# Mutating a nanobody against UPF0235 protein CME64_12610

Our target is UPF0235 protein CME64_12610, from a Halobacteriovoraceae bacterium.

Target sequence: MAEEDWYSPIGENEVVIHLKVIPGASKNEVVGPYDGMLKVKLCAPPVDGKANKELIKYLSKITHSSRGDFKILSGLKSKTKKIQCRSSVVPFISDCFA

Starting nanobody, numbered sequentially along the chain: QVQLVESGGGLVQPRGSLRLSCAASGFTISTYFMSWYRQAPGKEREMVSTIGQSSSSTNYSDSVKGRFTISRDNAKNTVYLHMNSLKPEDTAVYYCNAFNNRRMPWGQGTQVTVSS

Folding the sequences together gives this model.
């Protein structure tokens, strides 16, 4: 589905990932594209700090990256988040919902 | 019409090296993420490396990091995987693939066999 991308390029080597986070799930899971965002379920309570930490941990694991490779640009206290990272993580994330 | 053709596989001794090539036809790779995958017998296909539209935007799975290097040559419409320090665990059929917001069809792959 090419109607909306769940990521946007910035600069030469980076992207902003547009996330919709569903906390309190039974397991971490990339669900897939939804309304121009990537829907992600997290096994974490809906407490902003814990959900954000679990999100970054999960993203770094599935992309074989370090947690410091991800920067939350917006949405620290929101289910809708923007995260800056290197563009090369995108295919690893896309494999989760292909 | 759209096709990806992998080549360069073969039989190699442990700690050896190989260079895989992936030639694309029917589309131009310049606007695509290009990735290498591998599939060992009885296992699911796994991504081992990817390169963004910029050649400096690369990533690797933990199992190949430091040993494999992905590169692209947009003028030749080709992607490469340089594999060093090969291990028996690297034995698999290797595939490349292209992604923008959908994946291109898979090629036939190229077999890499590292003797034990």
């Amino acid at each position: 589905m090419a109607e909306e991308d769940w990521y946007s390029p910035i600069g030469e080597n980076e992207v902003v990932i547009h996330l919709k986070v569903i906390p309190g799930a039974s397991k971490n899971e990339v669900v897939g594209p939804y309304d121009g965002m990537l829907k992600v379920k997290l096994c974490a309570p809906p407490v902003d700090g814990k959900a954000n930490k679990e999100l970054i941990k999960y993203l770094s694991k599935i992309t074989h990256s370090s947690r410091g490779d991800f920067k939350i640009l917006s949405g620290l206290k929101s289910k809708t988040k923007k995260i800056q990272c290197r563009s090369s993580v995108v295919p690893f994330i896309s494999d989760c919902f292909a | 019409q759209v096709q990806l053709v992998e080549s360069g596989g073969g039989l190699v001794q442990p700690r050896g090296s190989l260079r895989l090539s992936c030639a694309a036809s029917g589309f131009t790779i310049s606007t695509y993420f290009m990735s290498w995958y591998r599939q060992a017998p009885g296992k699911e296909r796994e991504m081992v490396s990817t390169i963004g539209q910029s050649s400096s935007s690369t990533n690797y799975s933990d199992s190949v990091k430091g040993r494999f290097t992905i590169s692209r040559d947009n003028a030749k419409n080709t992607v490469y995987l340089h594999m060093n320090s090969l291990k028996p665990e690297d034995t698999a059929v290797y595939y490349c693939n292209a992604f923008n917001n959908r994946r291109m069809p898979w090629g036939q792959g190229t077999q890499v066999t590292v003797s034990s």

Every structure and every verdict on binding here comes from computation, and none from experiment.

## 1. Ser35 to Gly

We begin in the binder's CDR1, changing Ser35 to Gly. The serine only grazes target Pro91.

The mutant ranks far lower than the starting design, our incumbent, and has no reliable predicted pose. So faint a contact hardly explains that; perhaps the serine supports the nanobody's own structure.

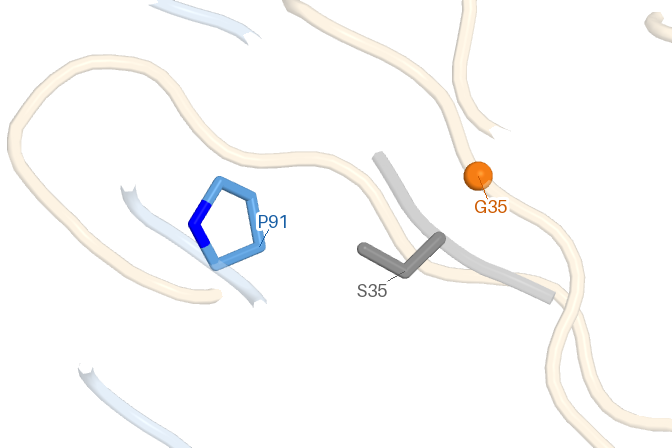
Ser35 to Gly near target Pro91, with the old side chain gray, the new one orange and target residues blue. Only one of the repeated predictions is pictured each time, with dashes for its possible hydrogen bonds; the discussion ignores those that don't recur across predictions.

## 2. Gly52 to Leu, Ser54 to Tyr

In CDR2, we change Gly52 to Leu and Ser54 to Tyr. The glycine brushes target Ser87, and the serine hydrogen-bonds to target Asn13.

This pair ranks lower, and its placement is uncertain. Added bulk may crowd the loop, though we cannot say which mutation is responsible.

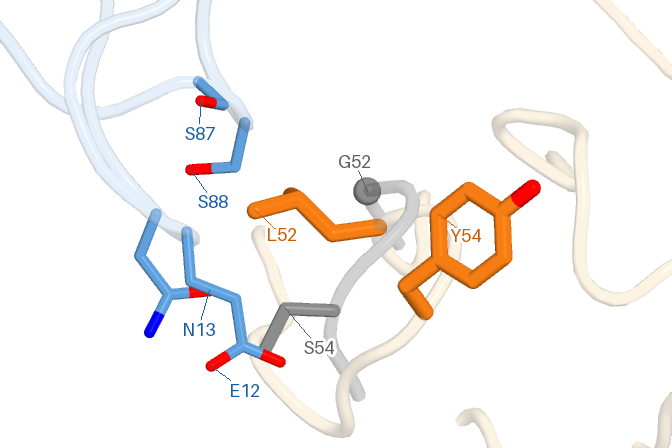
Gly52 to Leu and Ser54 to Tyr, with target Glu12, Asn13, Ser87 and Ser88.

## 3. Ser57 to Asp

Staying in CDR2, we try Ser57 to Asp. The serine rests against target Asn13 and hydrogen-bonds to target Ser87 and the Ser88 backbone.

The mutant ranks far higher and becomes the incumbent. Asp57 touches all those residues and now bonds to both the backbone and side chain of Ser88, while binder Ser54 loses its bond to Asn13. A carboxylate probably suits this polar patch, with the target's positive Arg86 nearby.

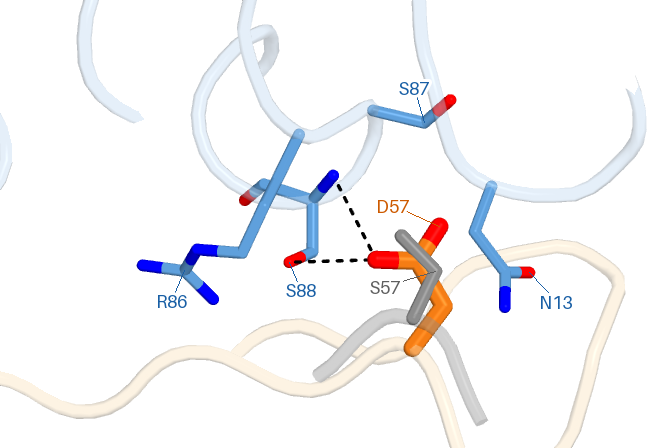
Ser57 to Asp, with target Asn13, Arg86, Ser87 and Ser88.

## 4. Ser54 to Gly, Asn59 to Val

Next in CDR2 come Ser54 to Gly and Asn59 to Val. Ser54 now lies against target Glu12. Asn59 hydrogen-bonds to target Arg86 and the Thr63 backbone, and touches Ser88 and Phe92.

Together they rank far lower. Gly54 just reaches target Asn13, while Val59 meets target Ser88, Val89 and Phe92 without hydrogen bonding. Losing those bonds is a plausible cause, but the glycine may contribute.

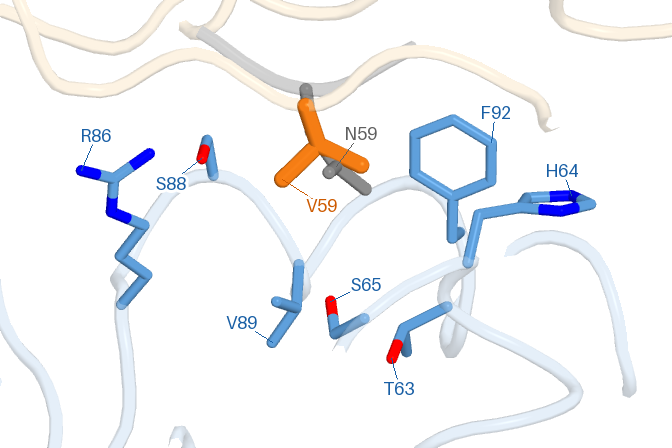
Asn59 to Val, with target residues including Thr63, Arg86, Val89 and Phe92.

## 5. Asn59 to Ser

Now take Asn59 to Ser alone, replacing the amide that links target Thr63 and Arg86.

The ranking is essentially unchanged, so Asn59 stays. Serine bonds to target Arg86 and Ser88 and still touches Phe92. Apparently the Thr63 bond is dispensable when a small polar group finds other partners.

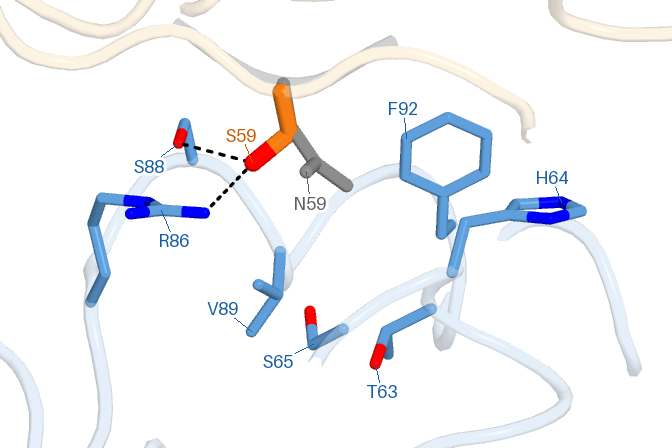
Asn59 to Ser, with target residues including Thr63, Arg86, Ser88 and Phe92.

## 6. Phe33 to Arg

Back in CDR1, we change Phe33 to Arg. The ring sits against target Tyr7, Ser87, Val90 and Pro91.

Far lower is where this mutant ranks, with no trustworthy pose. That patch is largely nonpolar, and burying a charge there is probably costly.

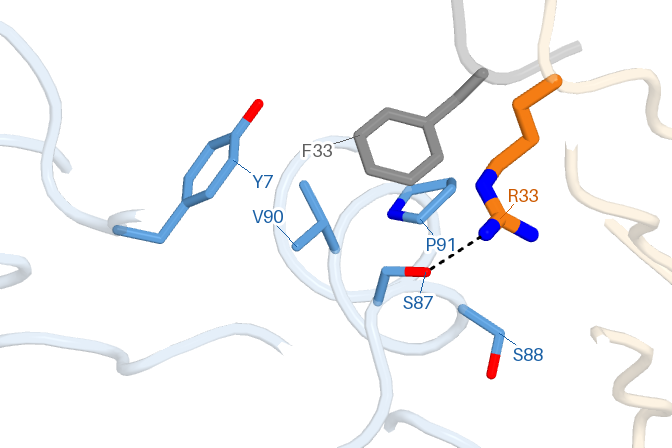
Phe33 to Arg, with target Tyr7, Ser87, Ser88, Val90 and Pro91.

## 7. Asn59 to Met

What about Asn59 to Met? Remember that the asparagine bonds to target Thr63 and Arg86 while touching Phe92.

It ranks far lower. Methionine reaches target Ser65, Ser88, Val89 and Phe92 but makes no hydrogen bonds, and binder Phe33, Met47 and Thr50 lose contacts. This isolated mutation suggests that nonpolar contact cannot replace polar bonding here.

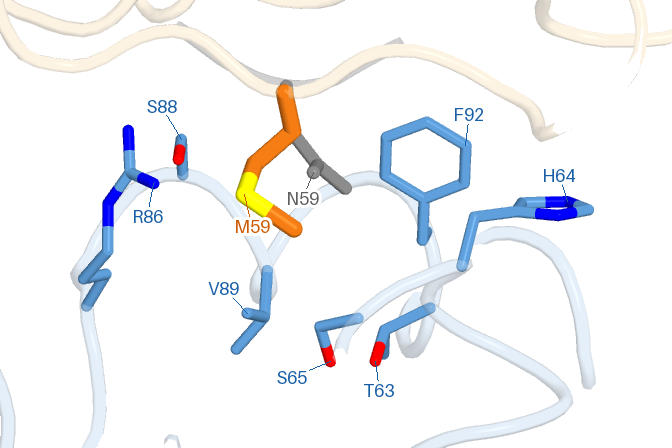
Asn59 to Met, with target residues including Ser65, Arg86, Val89 and Phe92.

## 8. Ser35 to Phe, Thr50 to Met

Here we combine Ser35 to Phe with Thr50 to Met. Ser35 skims target Pro91, and Thr50, in CDR2, nestles against target Ser88, Pro91 and Phe92.

The combination ranks far lower and cannot be placed with confidence. Either larger side chain could be obstructing the approach to Pro91.

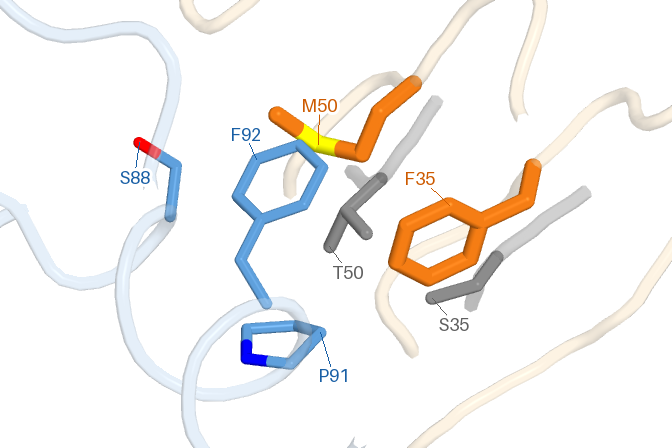
Thr50 to Met and Ser35 to Phe, with target Ser88, Pro91 and Phe92.

## 9. Thr50 to Val, Asp57 to Glu

Now we try Thr50 to Val and Asp57 to Glu. Thr50 touches target Ser88, Pro91 and Phe92, and Asp57 hydrogen-bonds to Ser88.

Against the incumbent, this ranks lower. Glu57 keeps the Ser88 bonds and forms a salt bridge with target Arg86. However, Val50 and binder Asn59 lose touch with Ser88, and binder Thr58 loses its backbone bond to it. The longer acid or the missing hydroxyl may disturb that fit.

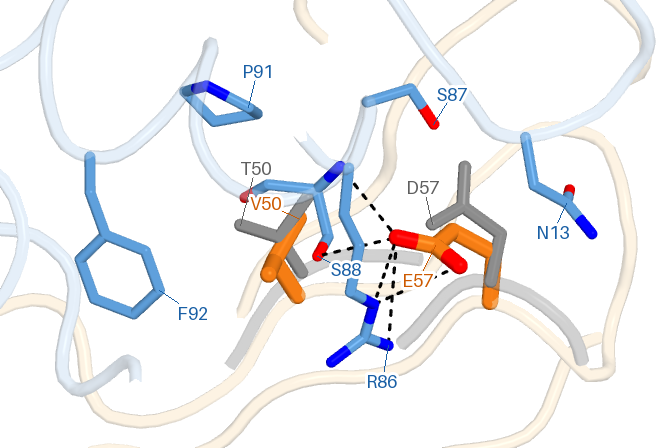
Asp57 to Glu and Thr50 to Val, with target residues including Arg86, Ser88, Pro91 and Phe92.

## 10. Asp57 to Pro, Asn59 to Ile

Consider Asp57 to Pro with Asn59 to Ile. The outgoing residues hydrogen-bond to target Ser88, Thr63 and Arg86.

This mutant ranks far lower, and no convincing pose emerges. Neither new side chain can hydrogen-bond, and proline also constrains the backbone, so several causes are possible.

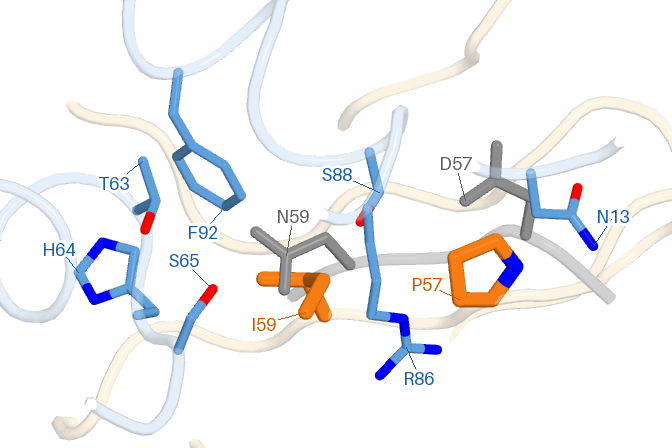
Asn59 to Ile and Asp57 to Pro, with target residues including Thr63, Arg86 and Ser88.

## 11. Asn101 to Ser

We move to CDR3 for Asn101 to Ser. The asparagine makes only glancing contact with target Ala2 and Asp5.

The mutant ranks level with the incumbent, which we keep. Serine brushes target Glu3, Glu4 and Tyr7, seemingly trading one loose arrangement for another.

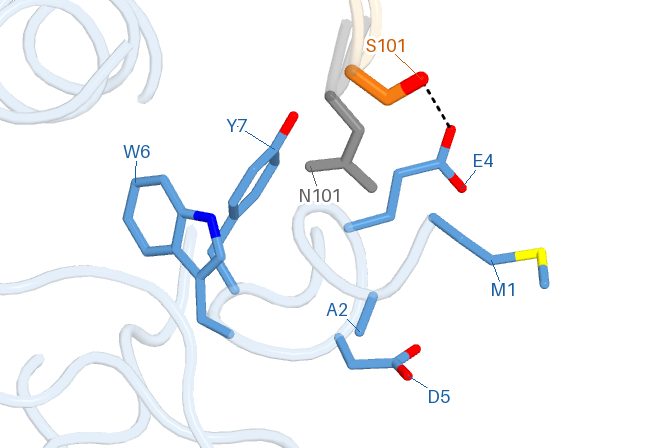
Asn101 to Ser, with target residues including Ala2, Glu4, Asp5 and Tyr7.

## 12. Phe33 to Ile, Asn101 to Arg

Now we pair Phe33 to Ile with Asn101 to Arg. Phe33 covers target Tyr7, Ser87, Val90 and Pro91, while Asn101 hovers by target Ala2 and Asp5.

The pair ranks higher and takes over as incumbent, carrying Asp57 along. Ile33 retains the Ser87 and Pro91 contacts. Arg101 lies along target Tyr7 and hydrogen-bonds to the backbone of Glu4 and Tyr7. Binder Thr50 and Arg103 also gain bonds, to target Ser88 and Ser94 respectively. Arginine's reach and charge plausibly suit the target's acidic N-terminus, but neither mutation can take sole credit.

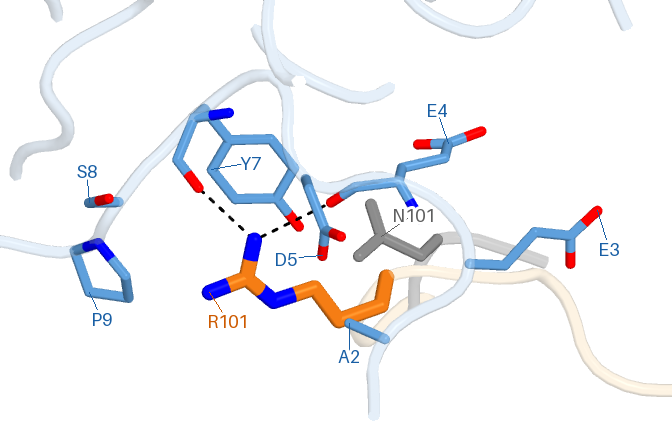
Asn101 to Arg, with target residues including Glu3, Glu4, Asp5 and Tyr7.

## 13. Ile33 to Asn, Asp57 to Val

We next make Ile33 to Asn and Asp57 to Val. Ile33 touches target Ser87 and Pro91. Asp57 bonds to target Ser88 and, in this incumbent, forms a salt bridge with Arg86.

The result ranks far lower, without a dependable pose. We have put a polar group on a mostly nonpolar patch and a nonpolar group on a polar one; either mismatch might suffice.

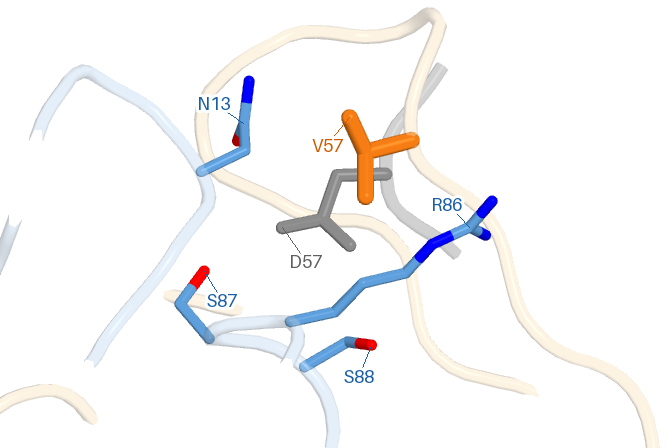
Asp57 to Val, with target Asn13, Arg86, Ser87 and Ser88.

## 14. Ser54 to His

Take Ser54 to His, where the serine's backbone currently hydrogen-bonds to target Asn13.

The ranking holds about steady, and Ser54 remains. Histidine leans on target Glu12 instead, and binder Arg103 loses its bond to target Ser94. Position 54 appears to tolerate some variation.

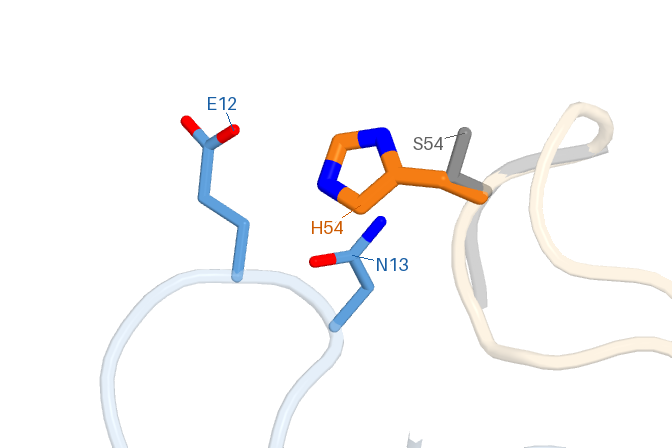
Ser54 to His, with target Glu12 and Asn13.

## 15. Asp57 to Asn, Asn59 to Leu

Here the mutations are Asp57 to Asn and Asn59 to Leu. Both outgoing residues engage target Arg86 and Ser88.

They rank far lower, leaving the pose unresolved. Asn57 lacks the charge for a salt bridge, and Leu59 cannot hydrogen-bond through its side chain. Given what methionine did at 59, leucine alone might account for this.

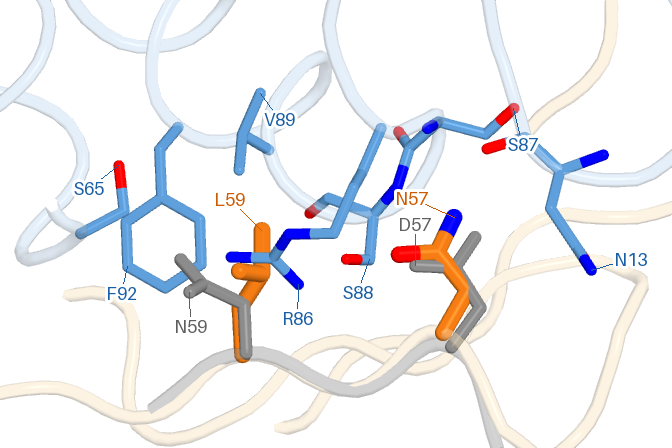
Asn59 to Leu and Asp57 to Asn, laid onto the earlier design's pose, with target residues including Arg86, Ser88 and Phe92.

## 16. Asn59 to Ala, Arg101 to Tyr

We change Asn59 to Ala and Arg101 to Tyr. Asn59 bonds to target Thr63 and Arg86, and Arg101 to the backbone of target Glu4 and Tyr7.

This mutant ranks lower. Ala59 touches only target Ser88. Tyr101 rests against target Glu3, Glu4 and Tyr7, bonding to the Tyr7 backbone but not to Glu4. Lost hydrogen bonds at either position could be the reason.

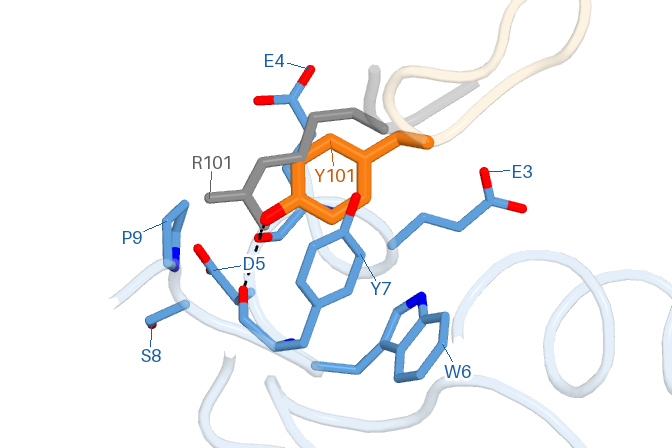
Arg101 to Tyr, with target residues including Glu3, Glu4, Asp5 and Tyr7.

## What the predictions favor

Our best design is mutant 12, carrying Phe33 to Ile, Ser57 to Asp and Asn101 to Arg. It ranks far higher than the start, with a confidently predicted interface.

Final sequence: QVQLVESGGGLVQPRGSLRLSCAASGFTISTYIMSWYRQAPGKEREMVSTIGQSSSDTNYSDSVKGRFTISRDNAKNTVYLHMNSLKPEDTAVYYCNAFNRRRMPWGQGTQVTVSS

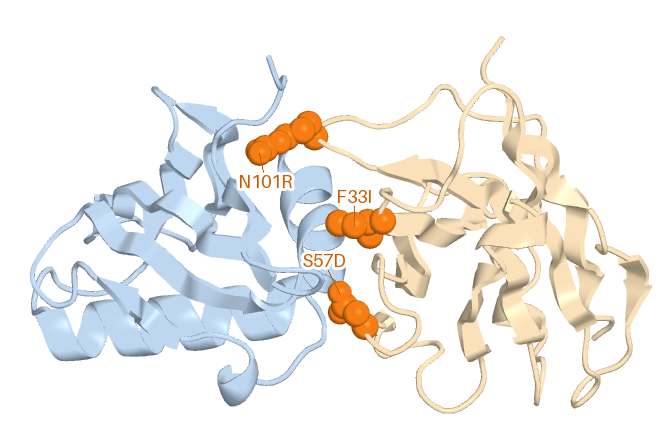
The whole final complex, with the target pale blue, the binder pale orange and side chains that differ from the start as orange spheres.

So what does this target want? Around its Arg86 and Ser88, the predictions favor a short acid at binder position 57, the clearest single gain, and a small hydrogen-bonding residue, Asn or Ser, at 59. Against its Pro91, they favor nonpolar Ile or Phe at 33, with Ser35 and Thr50 retained. Toward its N-terminus, they favor Arg101, at least alongside Ile33.

Other modelled contacts were never varied: binder Tyr37 and Arg103 hold target Asp95, Met47 and Phe99 flank Pro91, and Ser61, Asp62 and Lys65 meet His64.

The predictions argue against nonpolar residues at 59, arginine at 33 and glycine at 35. More tentatively, since these came in pairs, they discourage removing the charge at 57, placing asparagine at 33, or adding bulk at 35, 50 and 52.